The starting design is a 71-residue helical minibinder against a tail fiber assembly protein from Hyphomicrobiales.

Target: MPLTVYNYHPSTLEYTGSSEADESPLEPGVYLIPAYATEIAPPEFIPGHIFKWAGSEWVAEAIPSQPSIHMPALSARQIRLGLVSNGFALAQVTAAIEAMPEGVEKETAQIEWEYATTFERMHPLIAMVGAALGLSDDQIDAMWAAASSL

Starting design: SEELLREVKELAGRRFRDADEYREALRPYFRYLGFSDRELRRWFNYARENEGYLRMFIYVAVLGIENKLRQ

Structure prediction before any mutation:
Amino acid sequence: MPLTVYNYHPSTLEYTGSSEADESPLEPGVYLIPAYATEIAPPEFIPGHIFKWAGSEWVAEAIPSQPSIHMPALSARQIRLGLVSNGFALAQVTAAIEAMPEGVEKETAQIEWEYATTFERMHPLIAMVGAALGLSDDQIDAMWAAASSL
Amino acid sequence: SEELLREVKELAGRRFRDADEYREALRPYFRYLGFSDRELRRWFNYARENEGYLRMFIYVAVLGIENKLRQ
């Protein structure tokens, strides 16, 4: 029967998911525990929290409401200037919104894009822009930080 | 794949109880798109009090999968 282990990041100790341990090629029935893993499962999910390995148990830690102090809210102007200065057409964003199925979600996106004066980094429209433009979260972070000085 | 795109589009017809259920339902699609579990928790925690925001993530997944299939 395979042995499930629960992995954590070597530096942050944050839970990174489960995997199956390898069986020893020299000792049948003996499993090799990988580095940075434990046989102890993390507790049930807690909203707004992550689990970190504390050496003998998992400890819930609240995710900061501001995950990075260099990710301020941006004005609608800064967002648009940031996109243009990086070679993206604003029409790509409006096209993505227009492609949404008719419904309250599409109308909400249209209203937020057209009328919101500021955007938080985690606003779902930012994720939508990233998806439409093929940008990773890291690329969005870099563009966001650069746009904060515009 | 077209099957993956069809699956995520079906989620638009469902409503989930809270942000955790939306995140868990969408996790396979976002993991396919390269998002880590940590990133998903950040996005969904921000949106947790606004079902409209949570539901927009369904379309984010649709867009992402459509773009990946075009490549």

The binder sits on the target through its third and fourth helices. Helix 3 covers the target's Glu120 to His123 loop and reaches Asp137, while helix 4 lies across target Pro124, Ala127 and Met128 and meets Glu105.

Nothing here is measured in a lab: both the structures and the effects of mutations are computed. Each design is made from the best so far, called the reference, and compared with it.

## Arg23Lys + Tyr46Phe

Binder Arg23, in helix 2, has no lasting target contact, while Tyr46, in helix 3, rests against target Glu120, Met122 and His123. If tested, this pair should come out level with the reference, so it is not kept. Phe46 holds the same contacts and adds target Pro124, suggesting that the hydroxyl is dispensable.

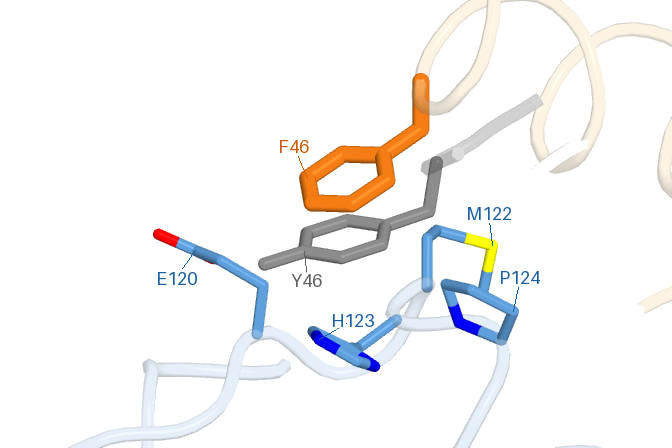
Tyr46Phe, with the old side chain gray, the new one orange, and target Glu120, Met122, His123 and Pro124 blue. Only one of the repeated predictions is pictured each time, with dashes for its possible hydrogen bonds; a bond that most other predictions lack is treated as absent in the text.

## Trp43Tyr

Binder Trp43, in helix 3, lies against target Arg121, Met122, Ile126 and Ala127 and hydrogen-bonds to Asp137. The prediction for Trp43Tyr is strongly affinity-enhancing, and it becomes the reference.

Tyr43 hydrogen-bonds to both target Arg121 and Asp137 while still touching Met122 and Ala127. The binder shifts, bringing its Leu63 onto target Met128. The smaller ring probably fits better between the two polar partners.

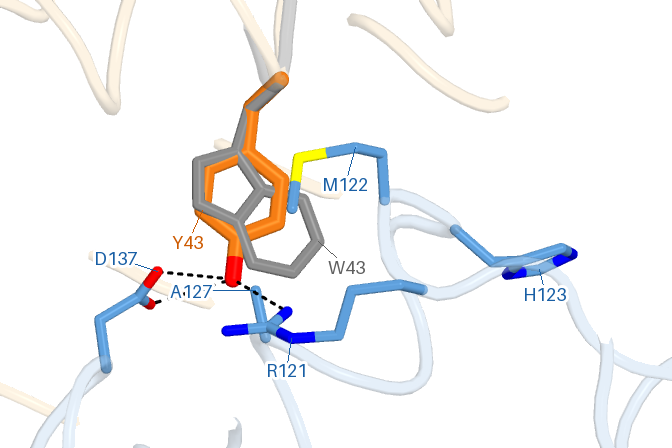
Trp43Tyr among target Arg121, Met122, Ala127 and Asp137, with the old binder overlaid on the new pose.

## Tyr53Met

Binder Tyr53, in helix 4, hydrogen-bonds to target Glu112 and His123 and touches Pro124. In the model, Tyr53Met makes the binder less sticky, so tyrosine stays. Methionine still reaches target His123 and Pro124 but loses the hydrogen bonds, which likely explains the drop.

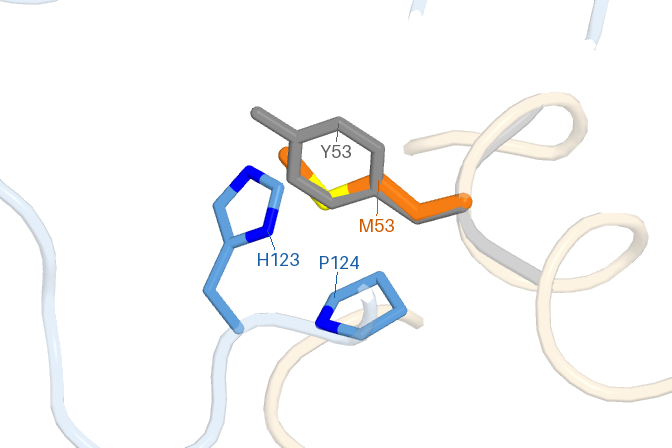
Tyr53Met beside target His123 and Pro124.

## Arg55Pro

Binder Arg55, in helix 4, forms a salt bridge with target Glu105. Arg55Pro is expected to finish far behind the reference and is dropped. No reliable bound arrangement emerges. Proline removes the positive charge and lacks the backbone NH a helix needs, so either could be responsible.

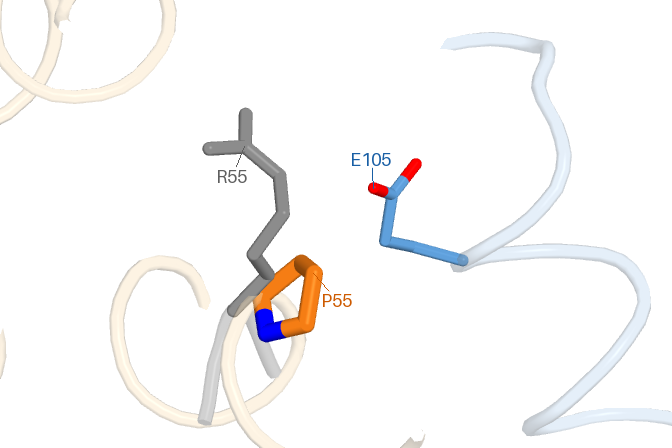
Arg55Pro overlaid on the earlier pose, beside target Glu105.

## Leu33Tyr

Binder Leu33, in helix 2, makes no consistent contact with the target. The computed verdict on Leu33Tyr is sharply affinity-reducing, and leucine stays. The binder's placement becomes uncertain. Interface contacts do not explain this, though the larger ring may disturb the binder's own packing.

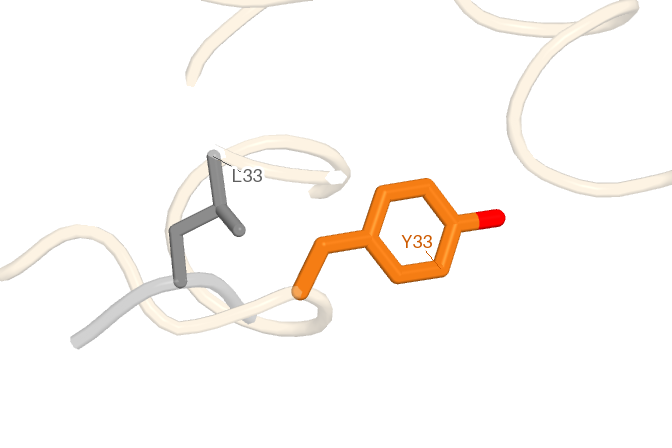
Leu33Tyr on the earlier pose, with no target residue close enough to draw.

## Tyr46Leu

Binder Tyr46 now lies along target Glu120 through Pro124. As modelled, Tyr46Leu leaves the binder far less sticky, and it is discarded. There is no dependable complex to inspect, but branched leucine may fit this loop less well than a flat ring does.

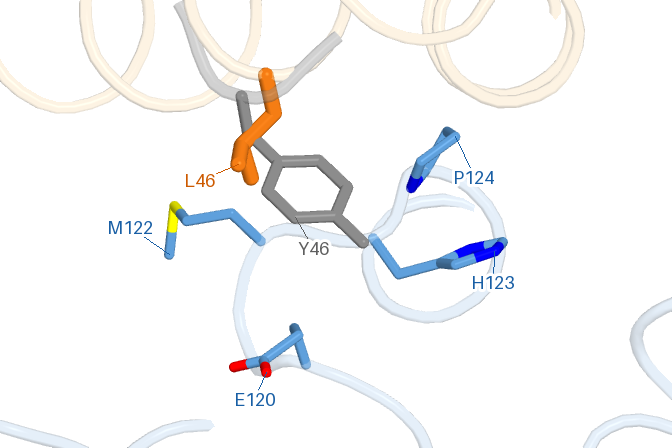
Tyr46Leu on the earlier pose, with target Glu120, Met122, His123 and Pro124.

## Tyr43Glu + Tyr46Phe

Binder Tyr43 links target Arg121 and Asp137, and binder Tyr46 covers the neighboring loop. In a test, this pair should fall far behind the reference, so it is set aside. The model cannot place it convincingly. Glu43 is the likelier cause, since it trades a ring for negative charge near target Asp137 and Phe46 is tolerated in the starting background, but it is not tried alone.

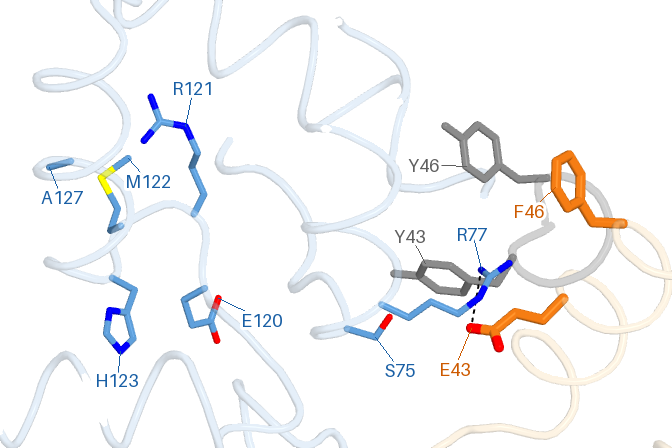
Tyr43Glu + Tyr46Phe, with target residues including Glu120, Arg121, Met122 and His123.

## Phe35Arg

Binder Phe35, in a loop, only grazes target Asp137. The prediction for Phe35Arg is affinity-neutral, and the reference stands. Arg35 gains a salt bridge to target Asp137, but binder Tyr43 loses its packing against that residue, so the changes may cancel.

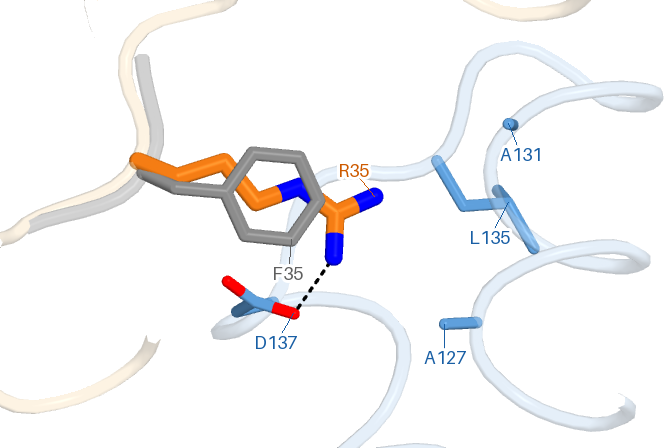
Phe35Arg near target Ala127, Ala131, Leu135 and Asp137.

## Glu39Leu + Phe57Arg

Binder Glu39, in helix 3, sits near the like charges of target Asp137 and Asp138, while binder Phe57, in helix 4, touches target Pro124. Together the mutations make the modelled binder much less sticky, and neither is kept. Its position on the target is unresolved. Putting arginine against a nonpolar patch could be costly, but the two effects cannot be separated.

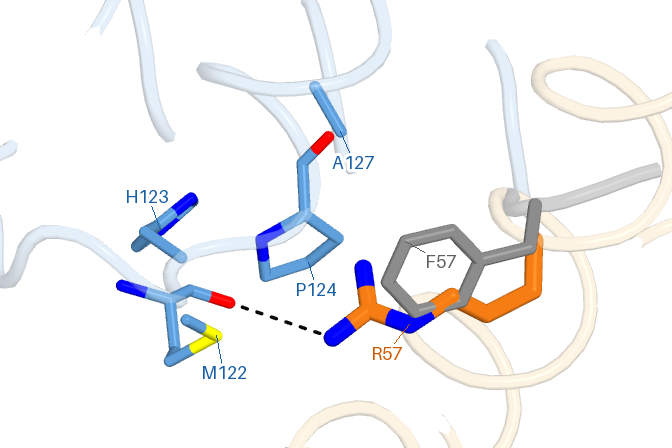
Phe57Arg near target Met122, His123, Pro124 and Ala127.

## Gly52Thr + Met56Ile

In binder helix 4, Gly52 just brushes target Glu105, and Met56 contacts target Ala109, Pro124, Leu125 and Met128. This pair is predicted to come out ahead, and it becomes the reference.

The binder resettles, with Thr52 against target Glu105 and Thr108, and Ile56 against target Glu105 and Pro124. Binder Leu63 moves from target Met128 to Ala132. Threonine may fill space that glycine leaves empty, and shorter isoleucine may suit the new fit, but the credit belongs to the pair.

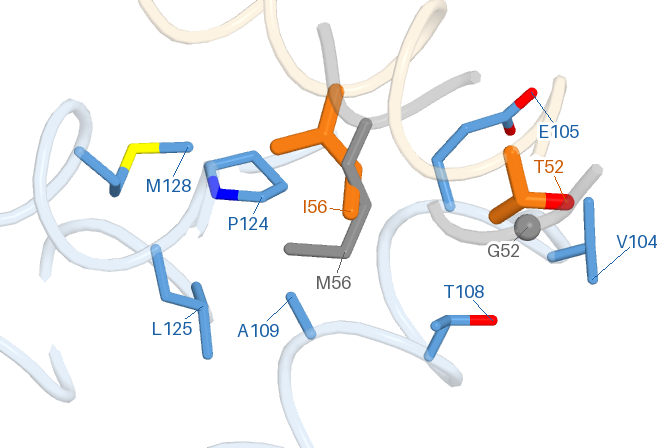
Gly52Thr + Met56Ile, with target residues including Glu105, Thr108, Pro124 and Met128.

## Tyr46Thr

Binder Tyr46 still touches target Glu120, Met122, His123 and Pro124. The computed call on Tyr46Thr is affinity-neutral, so tyrosine stays. Thr46 reaches only target Met122, suggesting that this reference can manage without the ring. The contacts do not explain why threonine fares better than leucine, though both side-chain shape and the surrounding design differ.

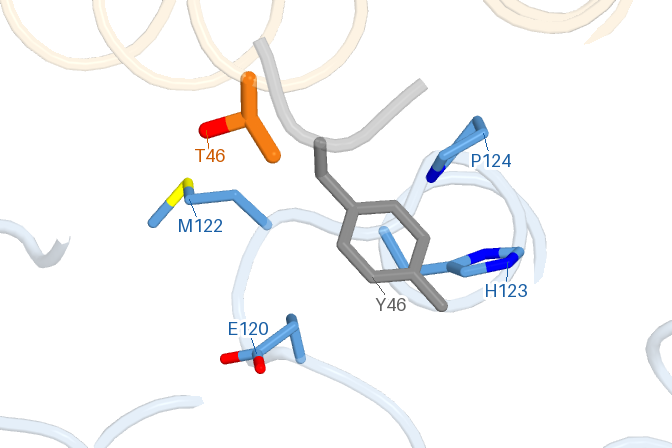
Tyr46Thr beside target Glu120, Met122, His123 and Pro124.

## Glu49Asp

Binder Glu49 is a loop residue with no regular target partner. Glu49Asp leaves predicted stickiness about the same and is not adopted. Aspartate keeps the charge and likewise finds no partner.

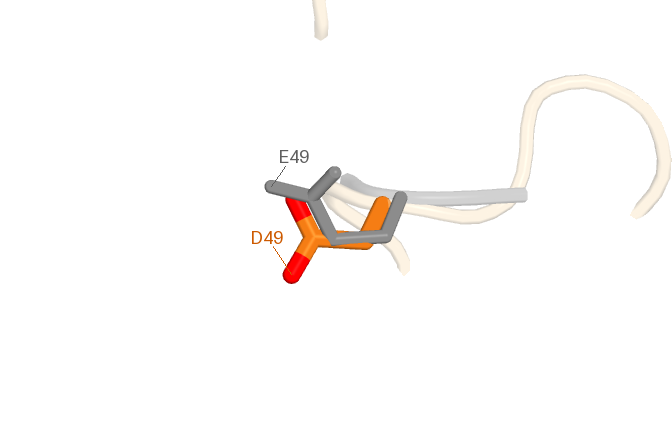
Glu49Asp, with no target residue near enough to show.

## Val60Glu + Asn67Asp

In binder helix 4, Val60 sits on target Ala127 and Met128, and Asn67 hydrogen-bonds to the backbone of target Ala131. If tested, this pair should trail the reference badly, so it is dropped. No trustworthy complex results. Either mutation could be responsible: glutamate brings charge to a hydrophobic contact, and aspartate lacks asparagine's hydrogen-bond donor.

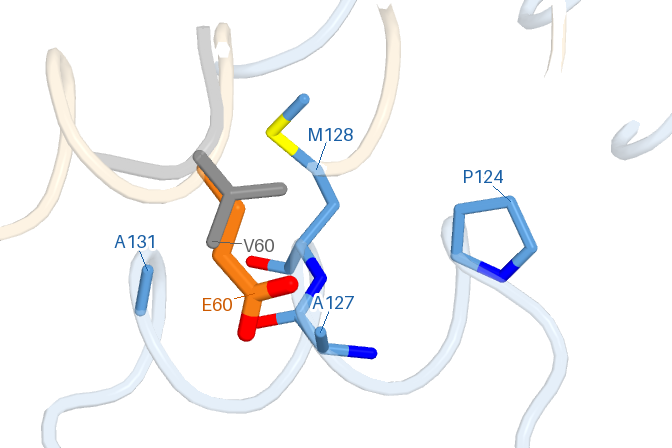
Val60Glu on the earlier pose, with target Pro124, Ala127, Met128 and Ala131.

## Arg42Leu

Binder Arg42, in helix 3, leans on target Met122. Arg42Leu is predicted to be affinity-neutral and is not kept. Leucine makes the same contact, which probably depends on the side chain's carbons more than its charge.

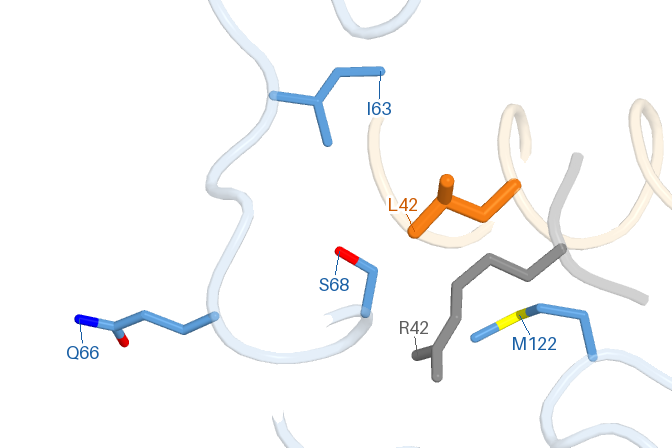
Arg42Leu near target Ile63, Gln66, Ser68 and Met122.

## Arg38Glu

Binder Arg38, in helix 3, has no stable hold on the target. In the model, Arg38Glu makes the binder no more or less sticky, so arginine stays. Glutamate also lacks a steady contact, which likely explains why the charge reversal is tolerated.

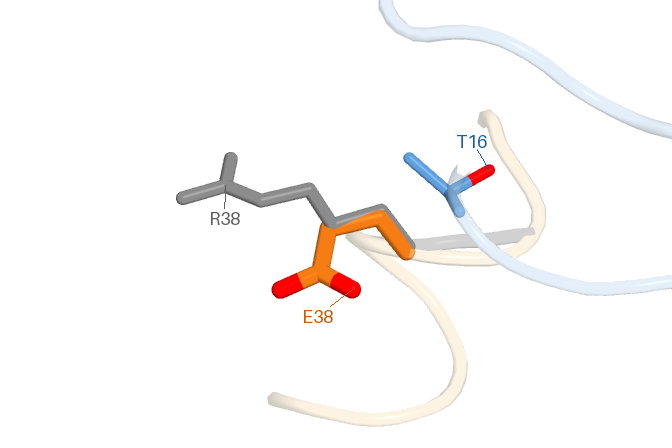
Arg38Glu with target Thr16.

## Tyr59Glu

Binder Tyr59, in helix 4, lies against target Met100, Pro101 and Glu105. Tyr59Glu is expected to tie with the reference and is not carried forward. Glutamate still touches target Met100 and Pro101, so the ring seems to add little.

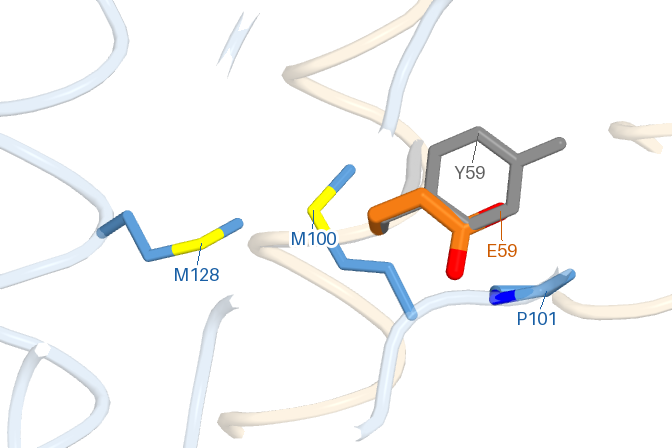
Tyr59Glu near target Met100, Pro101 and Met128.

## Glu39Arg

Binder Glu39 touches target Asp137, placing two negative charges together. The prediction for Glu39Arg is affinity-enhancing, and it becomes the reference.

Arg39 forms salt bridges with target Asp137, Asp138 and Asp141. Turning repulsion into attraction apparently outweighs the closeness of target Arg121. The binder also shifts, so that its Phe35, Arg41 and Arg48 meet target Asp137, Glu14 and Phe45, respectively.

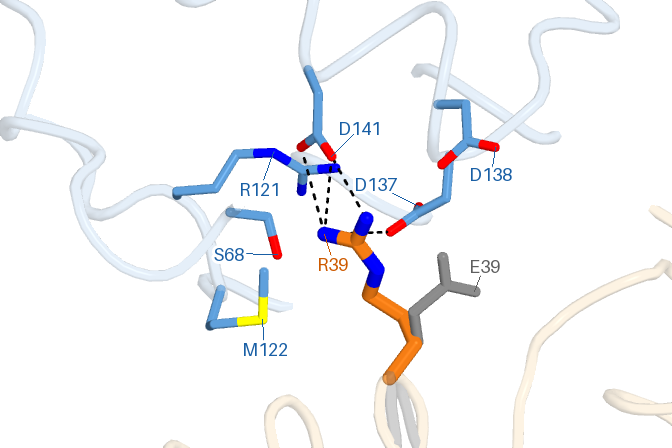
Glu39Arg with target Arg121, Asp137, Asp138 and Asp141.

## Arg42Leu in the Arg39 background

Binder Arg42 now touches target Ile69 as well as Met122. Arg42Leu again leaves modelled stickiness about unchanged, and the reference stands. Leucine touches only target Met122, and binder Arg48 comes away from target Phe45, suggesting that the lost contacts are minor.

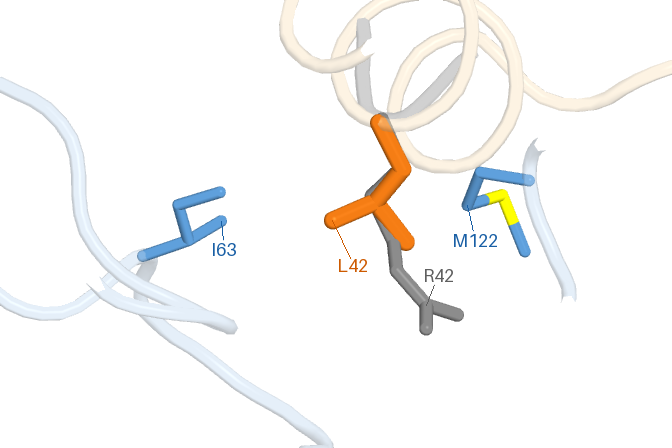
Arg42Leu beside target Ile63 and Met122.

## What the target wants

The best design carries Glu39Arg + Trp43Tyr + Gly52Thr + Met56Ile and is predicted to bind far better than the start, with a confidently modelled interface.

Final design: SEELLREVKELAGRRFRDADEYREALRPYFRYLGFSDRRLRRYFNYARENETYLRIFIYVAVLGIENKLRQ

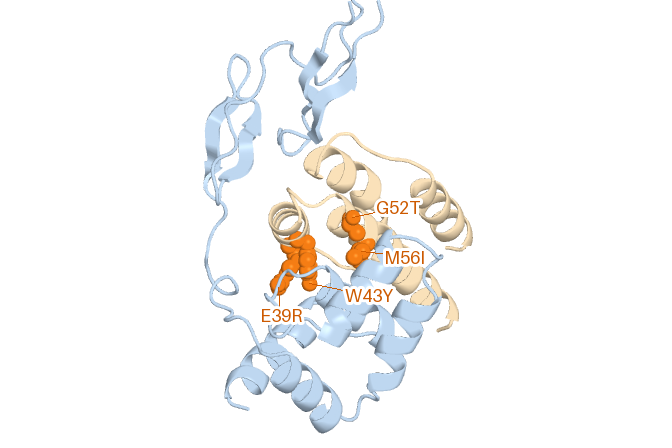
The final complex, with the target pale blue, the binder pale orange and side chains that differ from the start as orange spheres.

On binder helix 3, the predictions favor tyrosine at 43, hydrogen-bonding to target Arg121 and Asp137, and arginine at 39, facing the target's aspartate cluster. Placement of that charge matters, since arginine at binder position 35 brings no gain. Position 46 accepts tyrosine, phenylalanine or threonine in the backgrounds tried, while leucine fares badly.

On helix 4, they favor Thr52 with Ile56 over target Glu105 and Pro124, a hydrogen-bonding tyrosine at 53, and Arg55 paired with target Glu105. Keeping the binder's hydrophobic Phe57 and Val60 and hydrogen-bonding Asn67 looks prudent, although that evidence comes from double mutations.

Binder positions 23, 38, 42, 49 and 59 tolerate the substitutions tried. The predictions argue against proline in helix 4, a bulky ring at 33 and, more tentatively, an acid at 43 or charges against the target's nonpolar Pro124, Ala127 and Met128.